# Fitting a minibinder to a cyclic nucleotide-binding domain

The site on this cyclic nucleotide-binding domain-containing protein, from unclassified Candidatus Aminicenantes, posed a mixed chemical problem: its helices interspersed leucine, valine and methionine with charged arginine and glutamate. An 80-residue minibinder had to meet both kinds of surface, using its helices 1 and 3 and its C-terminal loop.

Target: MVDPKTLGELELFVGLPGRALEAIAAIAEKKRYAPGEIIFSPERASEWAFLLLQGSVRLTVHASSLPEPVTLASLETPGQAFGFSTVVGQGHHNSSAEAVTAVEAVAINGPRFLDYLEKDPEVGYVVMRRVARALSRRLATLRRHLLETIIDYERPPSTIPEN

Starting binder: SDDVKKMKKFLKKFIKEMKKLVKEFGDEAEPLLDYLDQIEDEVDEVDDDDDDDESDEEKKKRLLKLAIRALNAIISFFGF

Co-folded model of the target and the binder:
Amino acid sequence: MVDPKTLGELELFVGLPGRALEAIAAIAEKKRYAPGEIIFSPERASEWAFLLLQGSVRLTVHASSLPEPVTLASLETPGQAFGFSTVVGQGHHNSSAEAVTAVEAVAINGPRFLDYLEKDPEVGYVVMRRVARALSRRLATLRRHLLETIIDYERPPSTIPEN
Amino acid sequence: SDDVKKMKKFLKKFIKEMKKLVKEFGDEAEPLLDYLDQIEDEVDEVDDDDDDDESDEEKKKRLLKLAIRALNAIISFFGF
Repeated sequence: MVDPKTLGELELFVGLPGRALEAIAAIAEKKRYAPGEIIFSPERASEWAFLLLQGSVRLTVHASSLPEPVTLASLETPGQAFGFSTVVGQGHHNSSAEAVTAVEAVAINGPRFLDYLEKDPEVGYVVMRRVARALSRRLATLRRHLLETIIDYERPPSTIPEN
Repeated sequence: SDDVKKMKKFLKKFIKEMKKLVKEFGDEAEPLLDYLDQIEDEVDEVDDDDDDDESDEEKKKRLLKLAIRALNAIISFFGF
């Protein structure tokens, strides 16, 4: 069982009232994964959303036009969220998560988490604002990697605006 | 109220920032951009004056649902 105090140390939940930490703890589990283990995928039923405690996770999506999965993100920092499509996206995953190393994570039941957030809108707003900020950072990183790939692929005298 | 105004301001800023980033991913993102525009308009429609029939709690719930819709659209499109 996850300790509410442990949850309160995670960036997504820092400073939340005790009622919120206890409610979230009641729908959460600590999970462990071996290196190479699939944490979730679109082909498997899973309602869990995750917060990384230790280890490295790779998020991938399979593009139908490519033989290999495309890496969306690499997560190595404790507190990083992944799999939150189960909270905001009807309780399923749109990508795959693989443990690159041994992983420990907090798994939260996504649909029950959404139900709680909707019933406590002040907590819900704070949590969703933090999810939005985390998503913004992840998109900016993905955009940067895309631009770097295009620049590295093209040869002089190609000119690409820096903005 | 002040809380509703702050939530609207944050959500509009978030959606605008997301549209900028999403634009960099090409024409396949156009439906997502259109949907984010719709959500932004719905955020503007939440009245932040206290003189209508809708309570602050109801307005906060509507704004939370709009935030969830925006997050869902982006997360689903990118597979996060």

All structures and binding effects here were computed, not measured in a laboratory. Each variant was made from, and compared with, the best design so far, called the parent. Mutations always refer to the binder.

## The phenylalanines of helix 1 and the face of helix 3

Phe25Tyr added a hydroxyl to a ring that lay against target Leu142, Arg143 and Leu146. Predicted binding was weaker. The tyrosine hydrogen-bonded to the Arg143 backbone but kept only the Leu146 packing, suggesting that the bond did not repay the lost nonpolar contact.

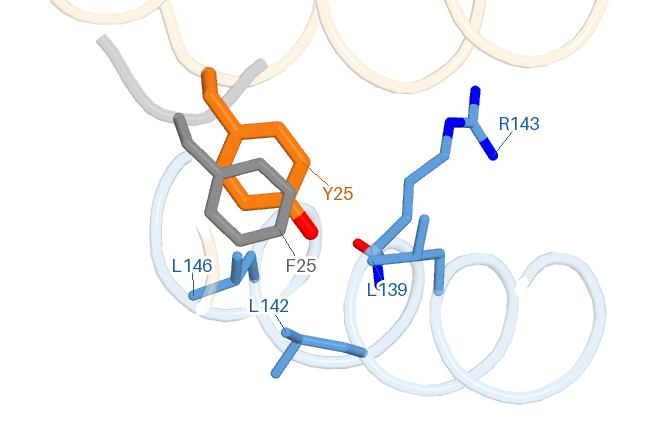
Phe25Tyr near target Leu142, Arg143 and Leu146, with the old side chain gray, the new one orange and target residues blue. The close-ups each come from a single predicted structure, whose polar contacts are dashed; the discussion ignores those that don't recur across predictions.

Phe14Ile came with Ile68Met. Phe14 had touched target Ala132, while Ile68 sat against target Val88, Leu114 and Met128. Predicted binding was much weaker. No reliable complex emerged, and neither mutation could be singled out.

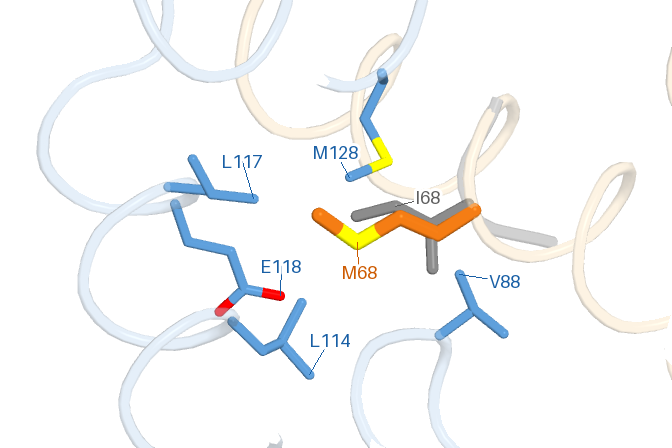
Ile68Met beside target Val88, Leu114 and Met128.

Phe10Gly removed a helix 1 ring that rested on target Arg129 and Ala132. Predicted binding was essentially unchanged, and the parent stayed. Glycine only grazed the target, but the backbones of binder Met7 and Leu11 gained hydrogen bonds to target Tyr125, perhaps offsetting the missing ring.

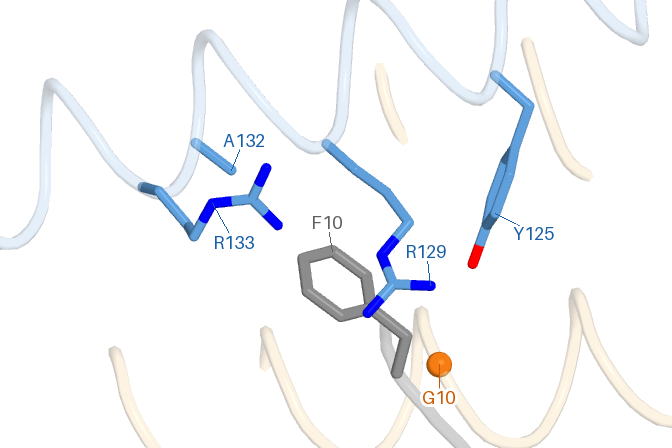
Phe10Gly near target Tyr125, Arg129 and Ala132.

## Helix 1 and the C-terminal loop

Leu21Pro and Phe80Met altered a helix 1 contact with target Leu139 and Ala140 and a loop contact with target Leu72, Leu135, Arg138 and Leu139. The pair weakened predicted binding. Proline hardly reached Leu139, methionine missed Leu72, and binder Gly79 lost its backbone hydrogen bond to target Ser95. Helix strain from proline or poorer loop packing could have been responsible.

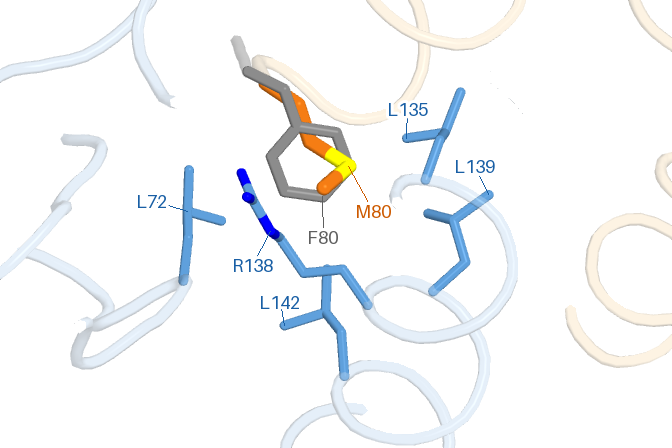
Phe80Met among target Leu72, Leu135, Arg138 and Leu139.

Phe10Leu put an aliphatic group where the ring met target Arg129 and Ala132. Predicted binding became far weaker, and the binder had no dependable placement. Since glycine had been tolerated, leucine's shape seemed a likelier cause than loss of the ring.

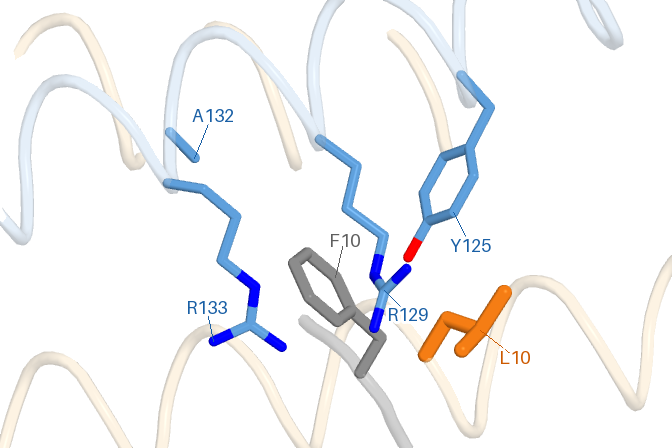
Phe10Leu near target Arg129 and Ala132.

Leu21Phe enlarged the residue on target Leu139 and Ala140, while Lys65Tyr replaced a helix 3 lysine that brushed target Glu118. The result was weaker predicted binding. Tyr65 found no lasting partner. Phe21 packed on Leu139 and target Arg143, which binder Phe25 no longer touched, but the contacts did not establish a cause.

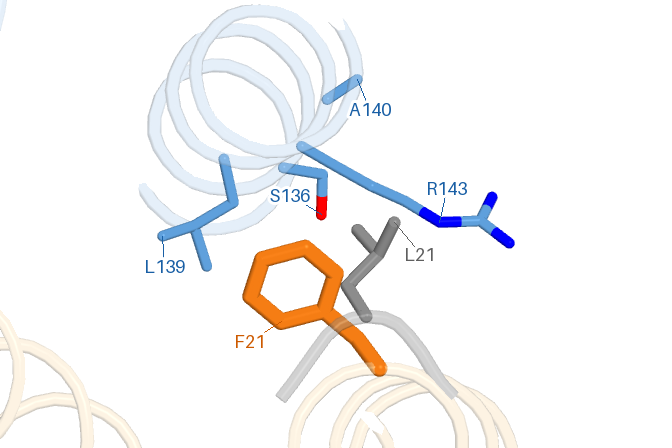
Leu21Phe beside target Leu139, Ala140 and Arg143.

Lys61Trp changed a helix 3 contact with target Pro121, and Phe80Ser removed the ring from target Leu72, Leu135, Arg138 and Leu139. Predicted binding was much weaker, with no trustworthy pose. Serine was probably too small and polar for those leucines, although the bulky tryptophan may have contributed.

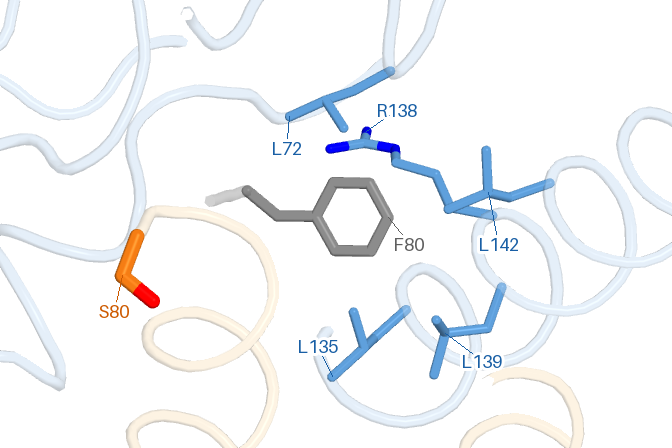
Phe80Ser, overlaid on the parent's pose, near target Leu72, Leu135, Arg138 and Leu139.

Leu21Ile rearranged the side chain lying on target Leu139 and Ala140. Predicted binding held about level, so leucine remained. Isoleucine packed on Leu139 and target Arg143, and binder Phe25 again lost Arg143; that exchange apparently cost little.

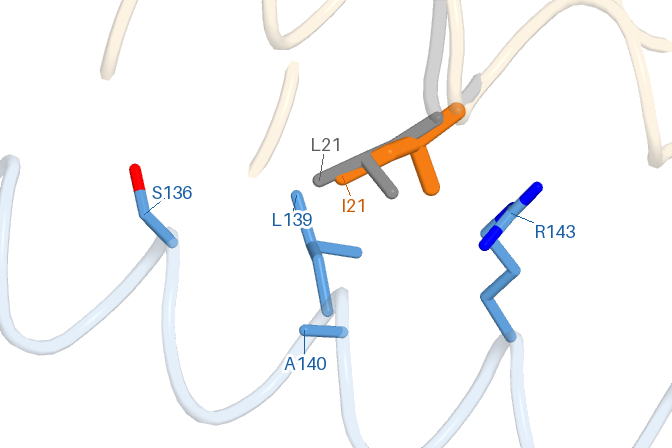
Leu21Ile beside target Leu139, Ala140 and Arg143.

Phe10Ile replaced the ring on target Arg129 and Ala132, and Lys65Arg changed the lysine skirting target Glu118. This variant was predicted to bind more weakly. Ile10 touched target Tyr125 and Arg129, while Arg65 made no persistent contact. A poor fit for branched side chains at position 10 was plausible, though not isolated here.

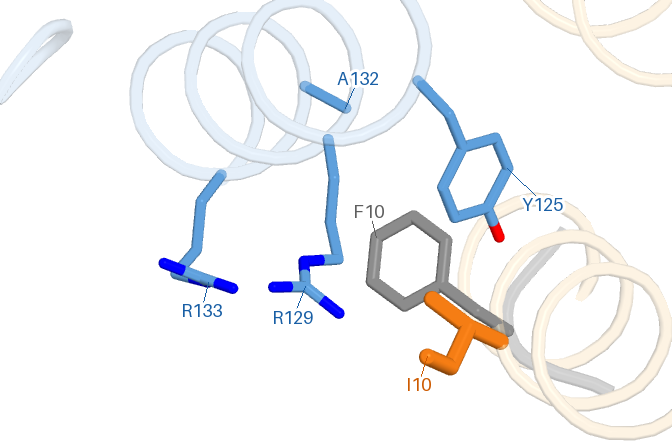
Phe10Ile near target Tyr125, Arg129 and Ala132.

## The helices around target Val88 and Ala132

Leu71Val and Asn72Ser shortened neighbors on helix 3. Leu71 had contacted target Val88, Met128, Val131 and Ala132, and Asn72 had touched Val88. Predicted binding was stronger, and this variant became the parent. Val71 packed on Met128 and Ser72 on Val88. Fewer contacts did not explain the gain, but the smaller pair may have let the helix seat more comfortably.

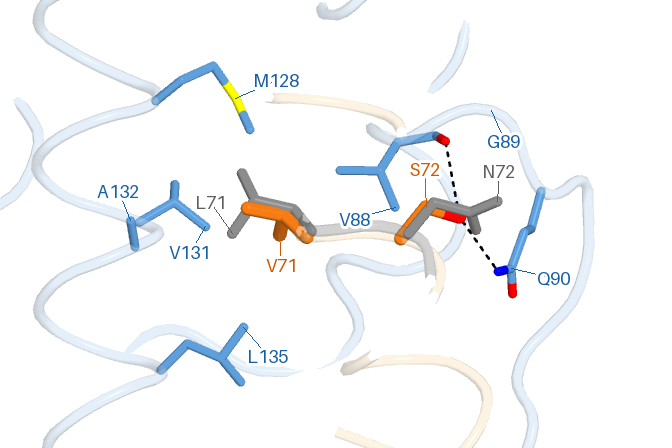
Leu71Val and Asn72Ser near target Val88, Met128, Val131 and Ala132.

Phe10Gly, now on this parent, again removed the ring from target Arg129 and Ala132. Predicted binding was far stronger, and the mutation was carried forward. The Gly10 backbone hydrogen-bonded to Arg129, and the backbones of binder Met7 and Leu11 to target Tyr125, although binder Ile68 lost target Leu114. The Tyr125 bonds had also appeared in the earlier glycine variant, so the benefit seemed to depend on the altered helix 3, perhaps through a closer approach to Arg129.

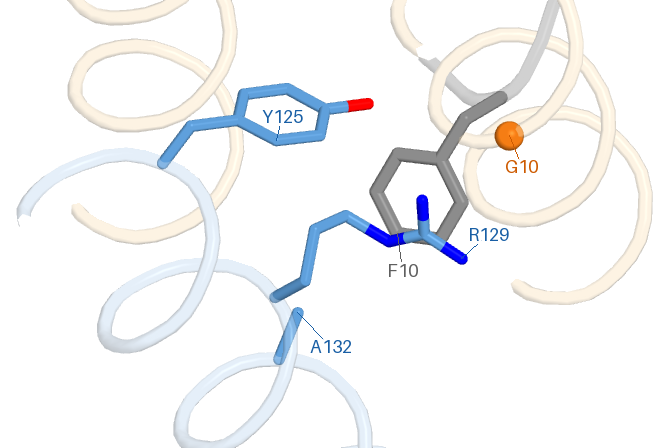
Phe10Gly beside target Tyr125, Arg129 and Ala132.

Leu21Asp introduced a charge where leucine now touched target Ser136, Leu139 and Ala140. Predicted binding scarcely moved, and the parent was retained. Aspartate hydrogen-bonded to Ser136 and still contacted Leu139, possibly compensating as binder Met18 lost both residues.

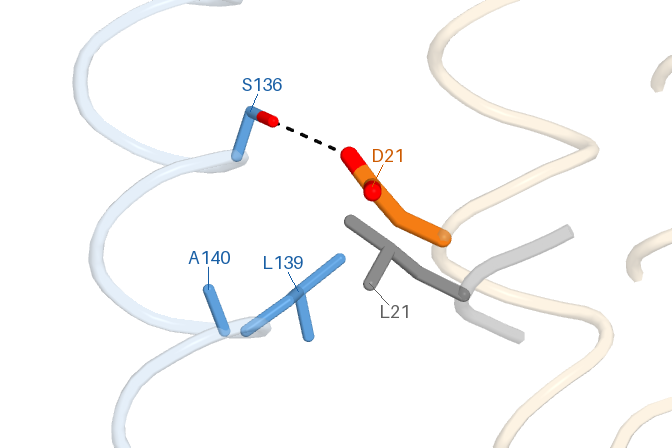
Leu21Asp near target Ser136, Leu139 and Ala140.

## The ends of the binder and the helices beside them

Ile75Tyr changed a helix 3 residue on target Phe84, Ser85 and Leu135, alongside Phe80Met at target Leu72, Leu135, Arg138 and Leu139. Together they gave weaker predicted binding. Tyr75 added target Val88. Met80 traded Leu72 and Leu135 for target Val61 and took over the hydrogen bond to target Ser95 from binder Gly79. Losing the terminal ring may have mattered, but it was never tested alone.

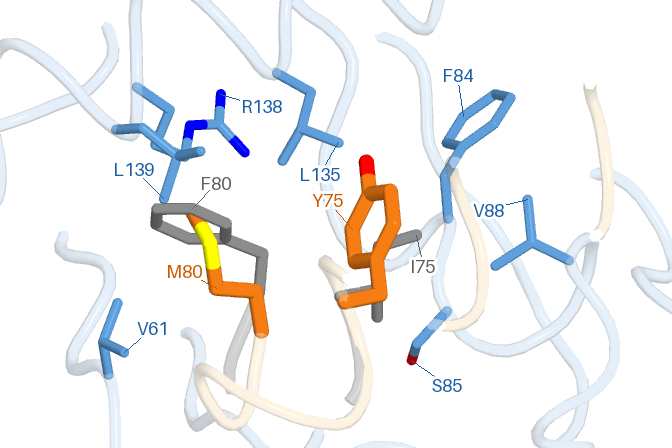
Ile75Tyr and Phe80Met among target Val61, Phe84, Val88, Leu135 and Leu139.

Val71Lys and Ser72His came next. In this parent, Val71 touched target Val88, Met128, Ala132 and Leu135, while Ser72 packed on Val88 and hydrogen-bonded to target Gln90. Predicted binding was drastically weaker, and no credible complex formed. Burying a charge among nonpolar residues was a likely penalty, and histidine may have crowded Gln90.

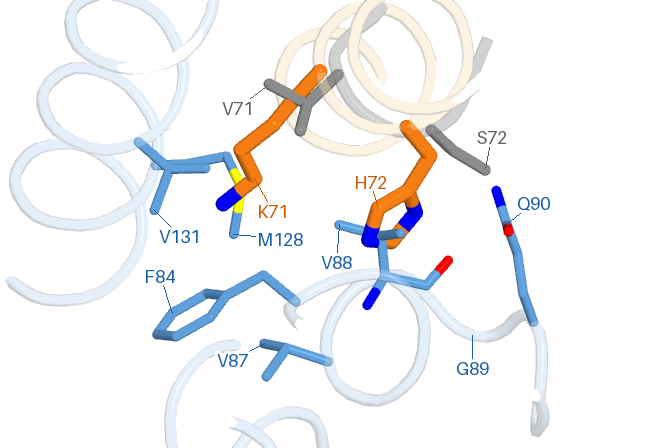
Val71Lys and Ser72His, overlaid on the parent's pose, near target Val88, Gln90 and Met128.

Met7Val shortened a helix 1 residue that packed on and hydrogen-bonded to target Tyr125, while Ser76Asp changed a helix 3 serine just reaching target Gln90 and Asn94. Much weaker binding was predicted. Val7 kept both interactions and Asp76 hydrogen-bonded to Gln90. Binder Leu11 lost its packing on Tyr125 and binder Ala67 on target Met128, but these shifts hardly accounted for so large a drop.

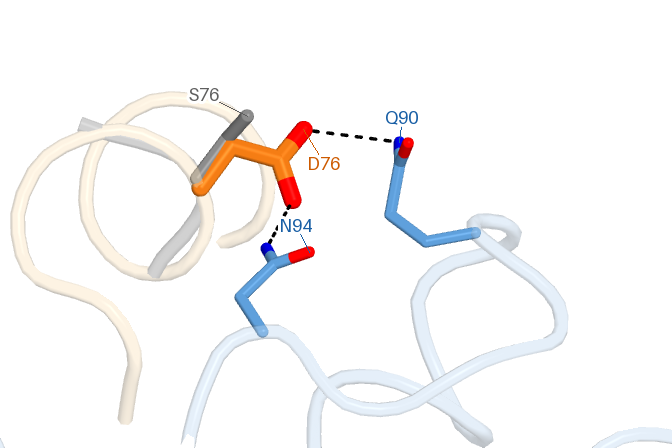
Ser76Asp beside target Gln90 and Asn94.

Asp3Met and Met18Phe both lay on helix 1. Asp3 had sat near the like-charged target Glu122, and Met18 on target Ser136 and Leu139. Predicted binding grew stronger, and both mutations were kept. Met3 packed on Glu122, Phe18 lay on target Ala132 and Leu135, and binder Ile74 gained Leu139. Relieved repulsion, aromatic packing or both could have helped.

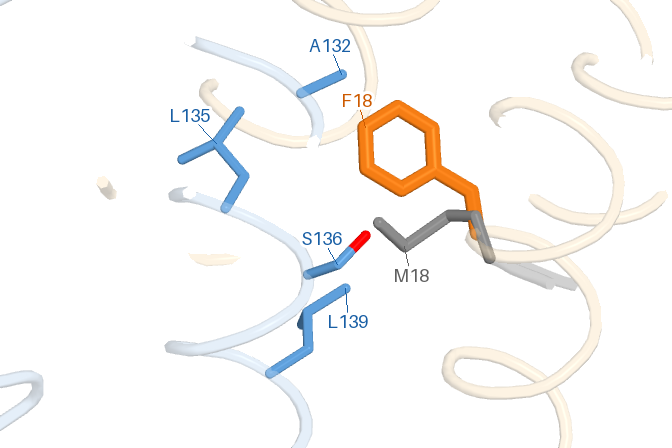
Met18Phe near target Ala132, Leu135, Ser136 and Leu139.

## What the target wants

That last variant was the best overall. It carried Asp3Met, Phe10Gly, Met18Phe, Leu71Val and Asn72Ser, and its predicted binding was far stronger than the starting binder's.

Final binder: SDMVKKMKKGLKKFIKEFKKLVKEFGDEAEPLLDYLDQIEDEVDEVDDDDDDDESDEEKKKRLLKLAIRAVSAIISFFGF

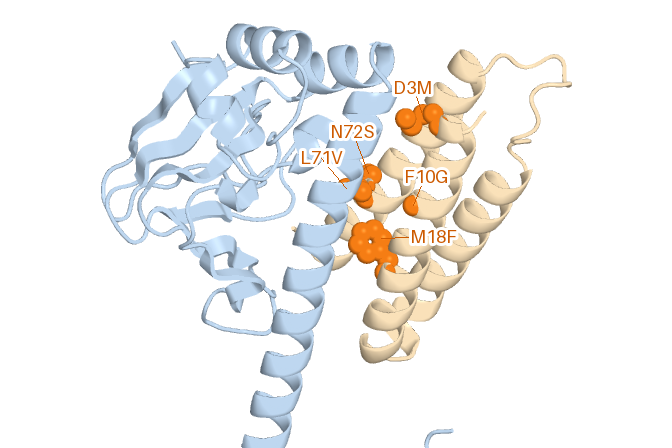
The final complex, with the target pale blue, the binder pale orange and side chains differing from the start as orange spheres.

The predictions favored nonpolar coverage of the target helix running from Tyr125 to Leu146, supplied by binder Met7, Phe14, Phe18, Phe25, Ile68, Ile75 and Phe80. At the edges, binder Glu24 and Lys60 formed salt bridges with target Arg143 and Glu122, and an uncharged position 3 accompanied a predicted gain.

They also favored small residues in the binder: valine at 71 with serine at 72 near target Val88 and, with that pair present, glycine at 10 facing target Arg129. Binder position 21 was more forgiving, accepting isoleucine or aspartate.

The predictions argued against leucine at binder position 10 and tyrosine at 25. Less certainly, because these mutations came in pairs, they disfavored replacing Phe80, putting proline at 21, placing lysine and histidine at 71 and 72, and combining valine at 7 with aspartate at 76.